# Side-chain changes in a minibinder against Methanosarcina acetivorans FAD synthase

Target, FAD synthase: MLAGCYPRPGDLLTRVLATGTFDILHPGHVYFLTQARALGDELFVIIARDSNVTHKPKPIVPEEQRLEMVNALGTVDKALLGSEKDMFEPLKEIRPDIIVLGYDQHFDIELLEEELTKRGLPAKVVRVPLSKECPLCSTGAIIKAVLKRYG

Starting binder, 77 residues: MEYTAENFWEKAMEIFAEAEEKGLSDEELYEKSYKLMEEFGPHFSKSEIEYLKLATMTFGPELQILLQAIFDVDKKL

The predicted pose of the binder on its target:
């Protein structure tokens, strides 16, 4: 029995991995995750931890609450927090078939796919091409609006 | 010393532990991360650097300074 970290029914299911902070949820996040889910049969999301770095701003929403919110989205099959101990462990545990990147991430996709294959983690890497236009579609925009009203 | 992604990570965690203990500024953390990547980066293939970037992104928000240092050094390699 392969009792791996996240077993999946049969070999025919396509697992998609997306990552992000997902601080204050907005329609841009929902759009991104909906596009990612459409690439496969199940969507795993790694949510960035607050971590123990104390000298830079942490996300506004605590990581366990961010996890709860993302897990509640209908397009998300499993959300989990990033590893505290081994930055490479989540990729090995999830073993995604497709890894989704945003457009602001400067990767050489062909080299990344090559290295993933060498490491026994073959996956296709796909960029999600669009953000959604909405009045408050960034954490910064939401915070600015709050501060303007109540600051 | 062996210049592997795993050893790079161990050294990076030491830098972040120091930053928390001593209250290093973002600039100091960036400089230390940049120097670490300058030491390790020439020993990585270009594909290993891409893997390092991906792994760093999945780990946590505090690694954004490390991630920026990785990108900045990679541009010069």
């Amino acid at each position: 029995m392969l009792a791996g970290c996240y077993p999946r029914p049969g070999d025919l299911l396509t697992r998609v991995l997306a990552t992000g902070t997902f601080d204050i949820l907005h329609p841009g996040h929902v759009y991104f995750l909906t596009q990612a889910r459409a690439l496969g049969d199940e969507l795993f999301v790694i949510i960035a931890r607050d971590s123990n770095v104390t000298h830079k701003p942490k996300p506004i929403v605590p990581e366990e609450q961010r996890l709860e919110m993302v897990n509640a989205l209908g397009t998300v099959d499993k959300a989990l927090l990033g590893s505290e101990k081994d930055m490479f462990e989540p990729l090995k545990e999830i073993r995604p078939d497709i890894i989704v990147l945003g457009y602001d991430q400067h990767f050489d996709i062909e080299l990344l796919e090559e290295e993933l294959t060498k490491r026994g983690l073959p996956a296709k890497v796909v960029r999600v091409p669009l953000s959604k236009e909405c009045p408050l579609c960034s954490t910064g925009a939401i915070i600015k609006a709050v501060l303007k009203r109540y600051g | 010393m062996e210049y592997t992604a795993e050893n790079f990570w161990e050294k990076a965690m030491e830098i972040f532990a120091e930053a928390e203990e001593k209250g290093l500024s973002d600039e100091e953390l960036y400089e230390k991360s940049y120097k670490l990547m300058e030491e390790f980066g020439p020993h990585f293939s270009k594909s290993e650097i891409e893997y390092l970037k991906l792994a760093t992104m999945t780990f946590g928000p505090e690694l954004q300074i490390l991630l920026q240092a990785i990108f900045d050094v990679d541009k010069k390699l």

The site combined helical target residues, including Phe88, Leu112, Glu115 and Arg119, with loops around Ala48, Met87 and Phe107. The starting binder met it mainly through helix 3 and the following loop. All structures and binding effects described here came from computation, and none was measured. Each round compared one change with the incumbent, the best design up to then.

## 1. E50L

Binder Glu50, in helix 3, hydrogen-bonded to the backbone of target Asp108 and touched Phe107, Leu111 and Leu112. Leucine was predicted to weaken binding greatly. The variant could not be placed reliably, but losing the hydrogen bond was a plausible cause.

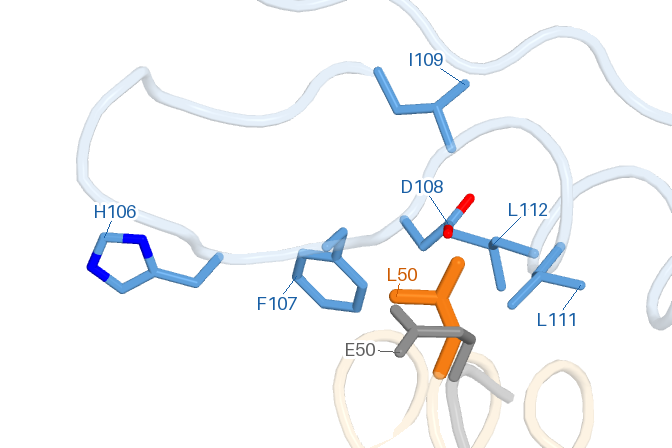
E50L laid onto the earlier pose, with the old side chain gray, the new one orange and target residues, including Phe107 and Asp108, blue. Each close-up shows one of several predicted models, with close polar atoms joined by dashes; some don't hold up in repeat predictions, and the text doesn't count them.

## 2. G60W

Gly60, in the binder loop after helix 3, only grazed target Ala48. Tryptophan underperformed in silico and was dropped. Its contacts remained uncertain; the loop may have lacked room for the ring or needed glycine's flexibility.

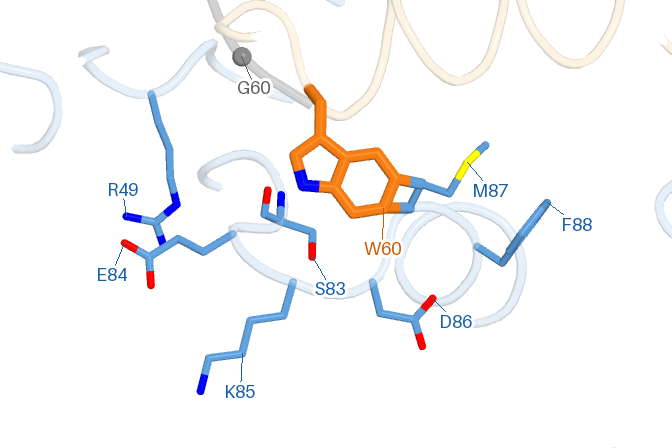
G60W with target Arg49 and Ser83 through Phe88.

## 3. Y51F

Tyr51, in binder helix 3, lay against target Phe88, Glu115, Leu116 and Arg119. Phenylalanine came out about level in the prediction, so tyrosine stayed. The new ring kept those neighbors and added target Leu91, suggesting that the hydroxyl contributed little.

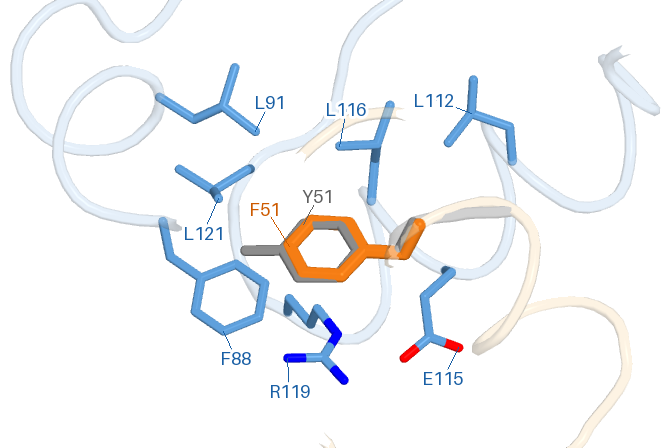
Y51F with target Phe88, Leu91, Glu115, Leu116 and Arg119.

## 4. E50D

This change shortened binder Glu50, the partner of the target's Asp108 backbone, while keeping its charge. The variant fell far behind in the prediction. No dependable arrangement emerged, but charge alone seemed insufficient, and glutamate's reach probably mattered.

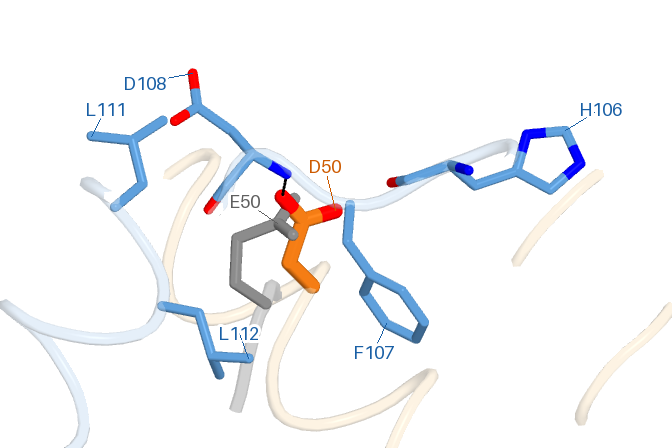
E50D with target Phe107, Asp108, Leu111 and Leu112.

## 5. E48N

Binder Glu48, in helix 3, formed a salt bridge with target Arg119 while lying near the like-charged Glu115. Asparagine was predicted to weaken binding. The complex was too uncertain to interpret, though the salt bridge may have been worth more than any relief from repulsion.

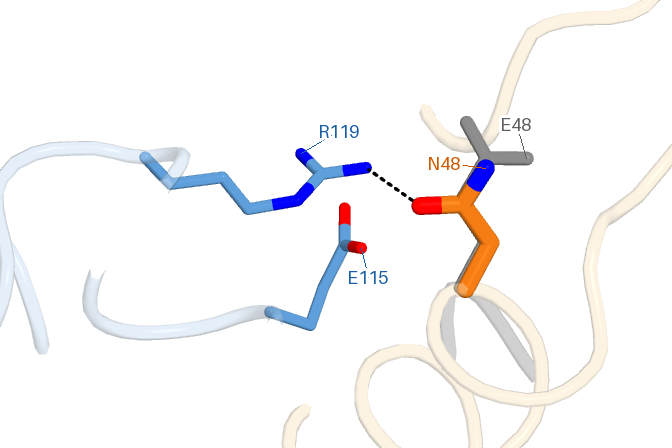
E48N with target Glu115 and Arg119.

## 6. W9N

Trp9, in binder helix 1, hydrogen-bonded to the backbone of target Lys85 and rested on Met87. Asparagine outperformed it in silico, and this variant became the incumbent. Asn9 kept the Lys85 bond, added one to the Met87 backbone and touched Asp86 and Phe88. A compact amide probably suited this loop's backbone better than a bulky indole did.

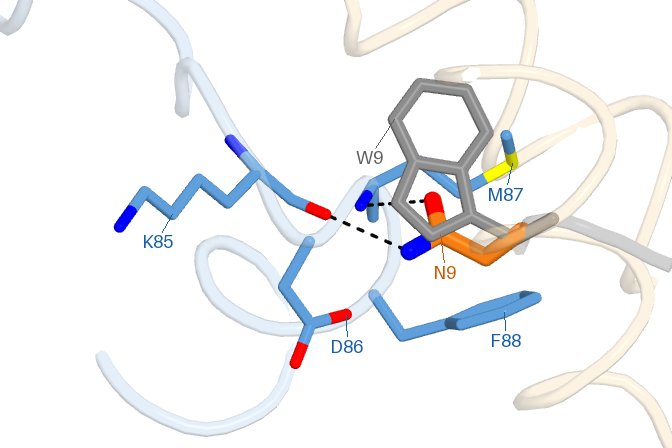
W9N with target Lys85, Asp86, Met87 and Phe88.

## 7. E62T

In the incumbent, Glu62 of helix 4 hydrogen-bonded to target Thr21 and contacted Val53. Threonine left predicted binding essentially unchanged and was not adopted. It still met Val53 and bonded to the target's Asn52 backbone instead, apparently an even trade.

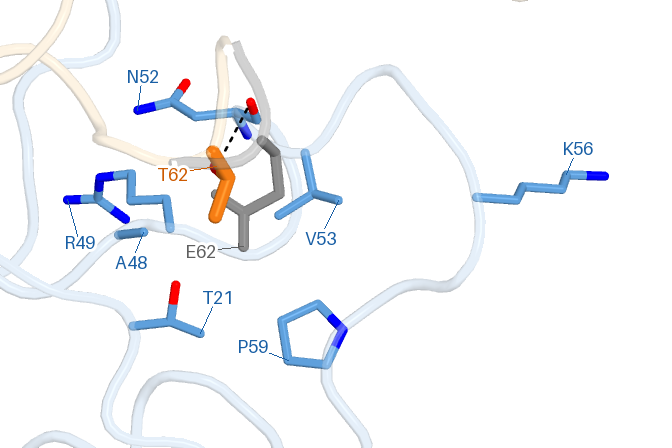
E62T with target Thr21, Asn52 and Val53.

## 8. F59E

Binder loop residue Phe59 touched target Asn52, Ser83, Glu84 and Met87, and its backbone hydrogen-bonded to Asn52. Glutamate came out behind in the prediction. It bonded to the Ser83 backbone and kept Met87, but lost Asn52 and Glu84. A negative charge may have been unwelcome beside a target loop carrying Glu84 and Asp86.

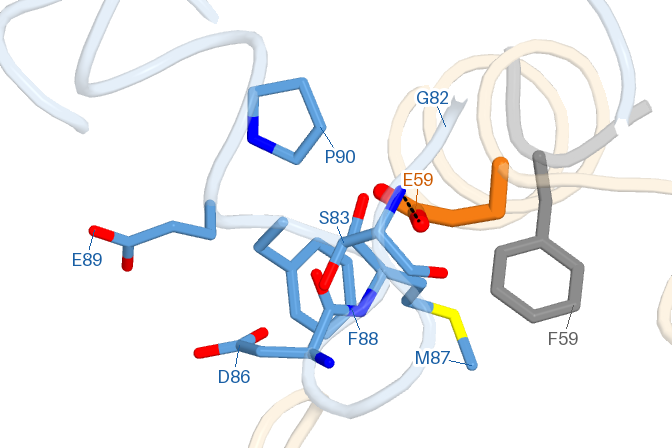
F59E with target Ser83, Asp86 and Met87.

## 9. K53E

Lys53, in binder helix 3, leaned on target Phe107. Reversing its charge was predicted to weaken binding sharply. With no trustworthy placement, the cause stayed open; lysine's long chain and positive charge may both have suited the aromatic ring better.

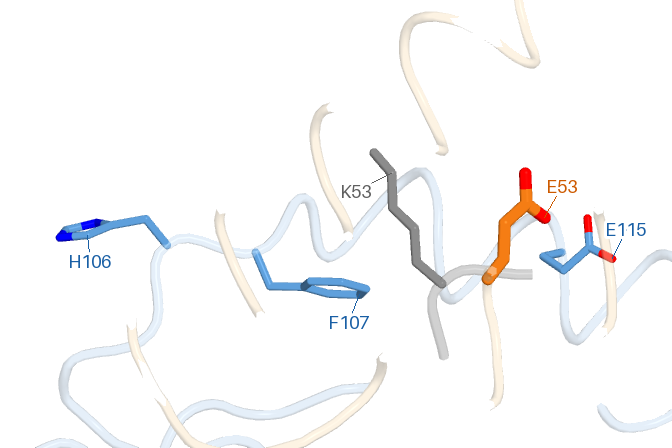
K53E with target His106, Phe107 and Glu115.

## 10. E50V

Binder Glu50 still bonded to the backbone of target Asp108 and touched Leu112. Valine underperformed by a wide margin in silico. Like leucine and aspartate, it gave no reliable complex, consistent with a need for both length and a hydrogen-bond acceptor.

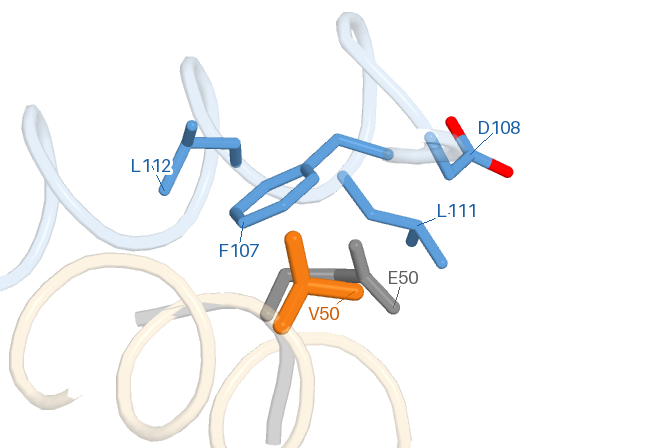
E50V with target Phe107, Asp108, Leu111 and Leu112.

## 11. F59G

This change removed the side chain of binder Phe59, which lay among target Asn52, Ser83, Glu84 and Met87. It was predicted to strengthen binding greatly, making W9N + F59G the incumbent.

Gly59 itself only brushed target Arg49 and Ser83, but the binder shifted. Its Glu6 gained a salt bridge with target Arg119, Phe8 met Met87, and Asn9 bonded to Asp86 in place of Lys85. Binder Glu50 and Leu54 lost their packing against target Asp108 and Ile99, respectively. Removing the ring, or freeing the backbone, probably let helix 1 settle more favorably.

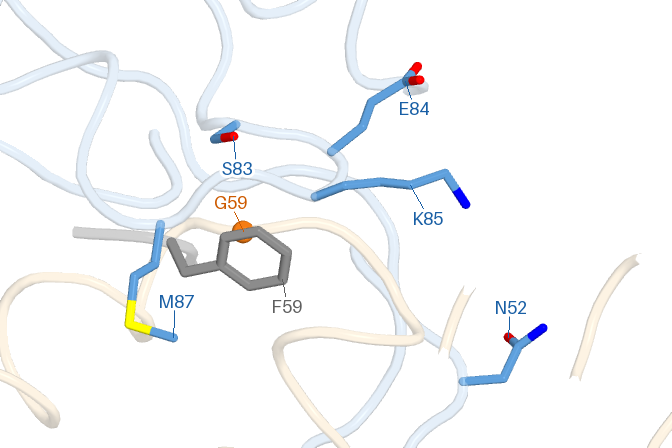
F59G with target Asn52, Ser83, Glu84 and Met87.

## 12. M13H

Met13, in binder helix 1, lay along target Lys85 and Asp86. Histidine trailed the incumbent in the prediction. It kept Asp86 and bonded to the Lys85 backbone, but binder Asn9 lost its bond to target Met87, and binder Ala5 left Phe88. The rigid ring may have unsettled helix 1 where flexible methionine fitted.

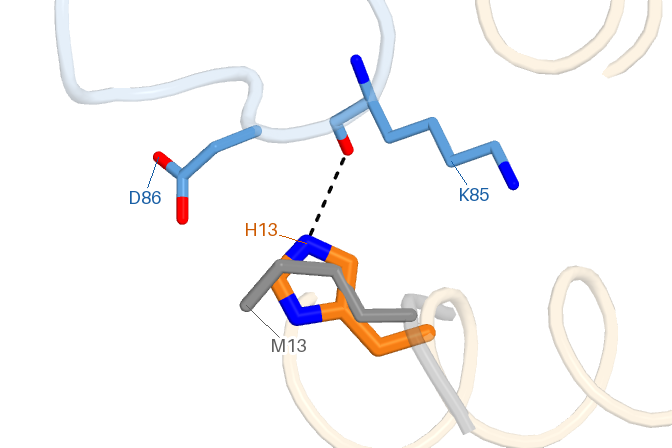
M13H with target Lys85 and Asp86.

## 13. G59D

Binder Gly59 had only glancing contact with target Arg49 and Ser83. Aspartate came out far behind in the prediction. It hydrogen-bonded to target Asn52 and the Ser83 backbone, but the binder moved, and helix 1 lost contacts with target Lys85 and Asp86. Together with phenylalanine and glutamate, this suggested that a side chain here cost more than its local contacts returned.

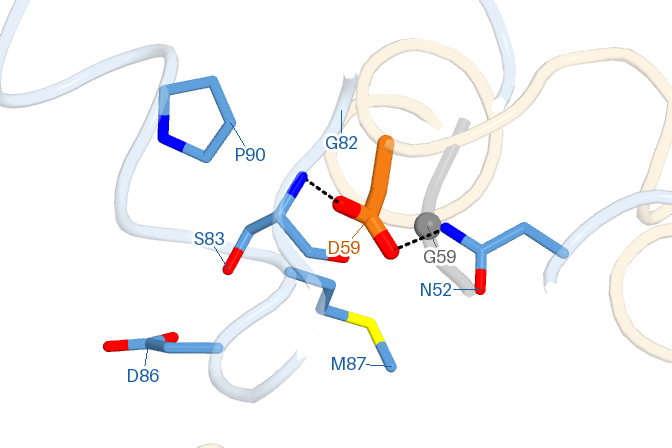
G59D with target Asn52, Ser83, Asp86 and Met87.

## 14. S47W

Ser47, in binder helix 3, hydrogen-bonded to target Glu115 and touched Leu111. Tryptophan underperformed heavily in silico. It contacted target Asp108 and Leu111 without the Glu115 bond, while binder Glu50, Lys53 and Met57 lost Leu111, Phe107 and Thr19, respectively. Its bulk probably disturbed the seating of the helix.

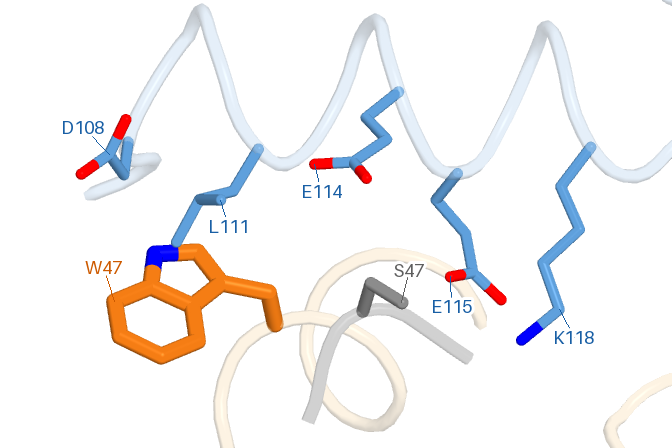
S47W with target Asp108, Leu111 and Glu115.

## 15. Y51K

Lysine replaced binder Tyr51 amid target Phe88, Glu115, Leu116 and Arg119. The change was predicted to weaken binding severely. No credible placement resulted, though burying a charge beside Phe88 and Leu116, near the positive Arg119, was a likely penalty.

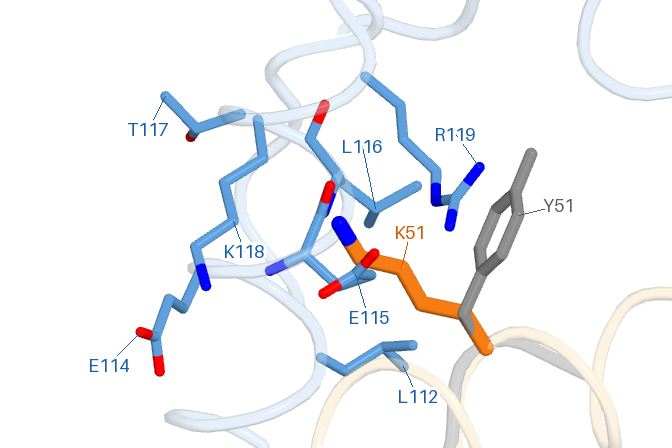
Y51K laid onto the earlier pose, with target Glu115, Leu116 and Arg119.

## 16. F16Y

Phe16, in binder helix 1, rested against target Lys85. Adding a hydroxyl put the variant far behind in the prediction. Tyr16 made no stable target contact, the binder shifted, and its Glu20 lost a salt bridge with Lys85. The contacts did not explain why so small an addition moved the binder.

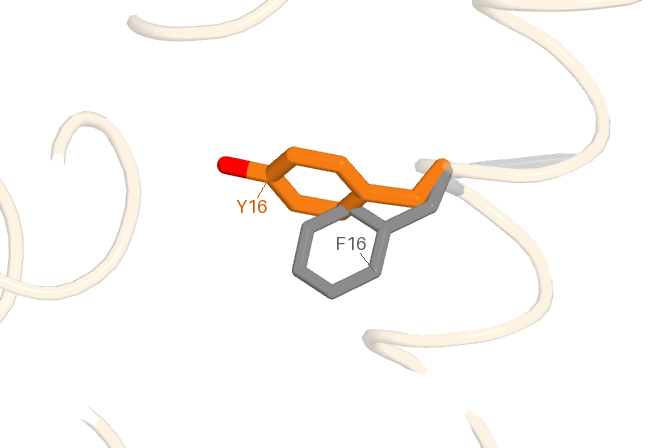
F16Y with the old binder laid onto the new pose and no target residue near enough to draw.

## 17. Y51L

This change put an aliphatic side chain where binder Tyr51 met target Phe88, Glu115, Leu116 and Arg119. Leucine came out ahead in the prediction and was kept. It touched the same residues; elsewhere, binder Glu50 regained packing against target Asp108, while binder Leu52 and Gln68 lost Phe88 and His55, respectively. Since phenylalanine had tied with tyrosine and lysine had fallen far behind, the pocket appeared to prefer a compact hydrophobic group.

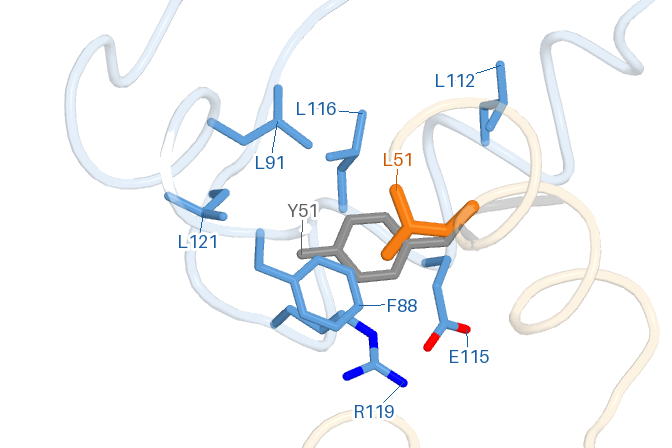
Y51L with target Phe88, Glu115, Leu116 and Arg119.

## The best design

The last incumbent, W9N + Y51L + F59G, far outperformed the starting binder in silico, and its interface was predicted with confidence.

Final binder: MEYTAENFNEKAMEIFAEAEEKGLSDEELYEKSYKLMEEFGPHFSKSEIELLKLATMTGGPELQILLQAIFDVDKKL

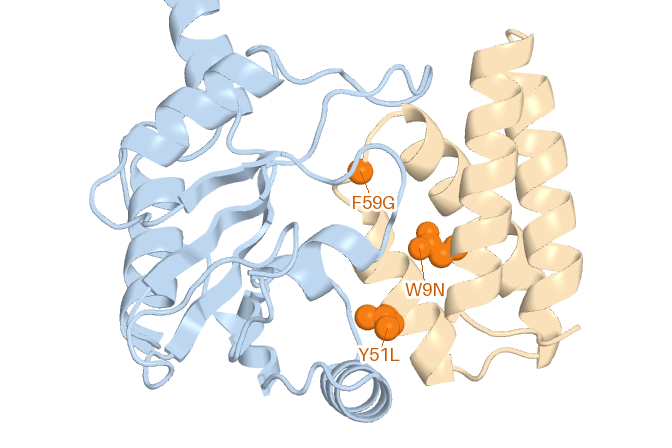
The final complex, with the target pale blue, the binder pale orange and the side chains of W9N + Y51L + F59G as orange spheres.

## What this target wants from a binder

Along binder helix 3, the predictions favored a hydrophobic residue at 51, with leucine the best of those tried, facing target Phe88 and Leu116. Around it they favored specific polar residues: a small hydrogen-bonding serine at 47 for target Glu115, glutamate at 48 for Arg119, glutamate at 50 for the Asp108 backbone, and lysine at 53 against Phe107.

In binder helix 1, they favored asparagine at 9 to hydrogen-bond with target Asp86 and Met87, and nonpolar Met13 and Phe16 against target Lys85. In the loop after helix 3, glycine was preferred at both 59 and 60, although only tryptophan was tried at 60.

The changes to avoid, by these predictions, were great bulk at 47 or 60, an aromatic or acidic side chain at 59, lysine at 51, charge reversal at 53, polar rings at 13 or 16, and shorter or uncharged replacements for Glu48 and Glu50. New hydrogen bonds at 13 and 59 did not improve predicted binding when contacts elsewhere were lost, so a change was best judged across the whole interface.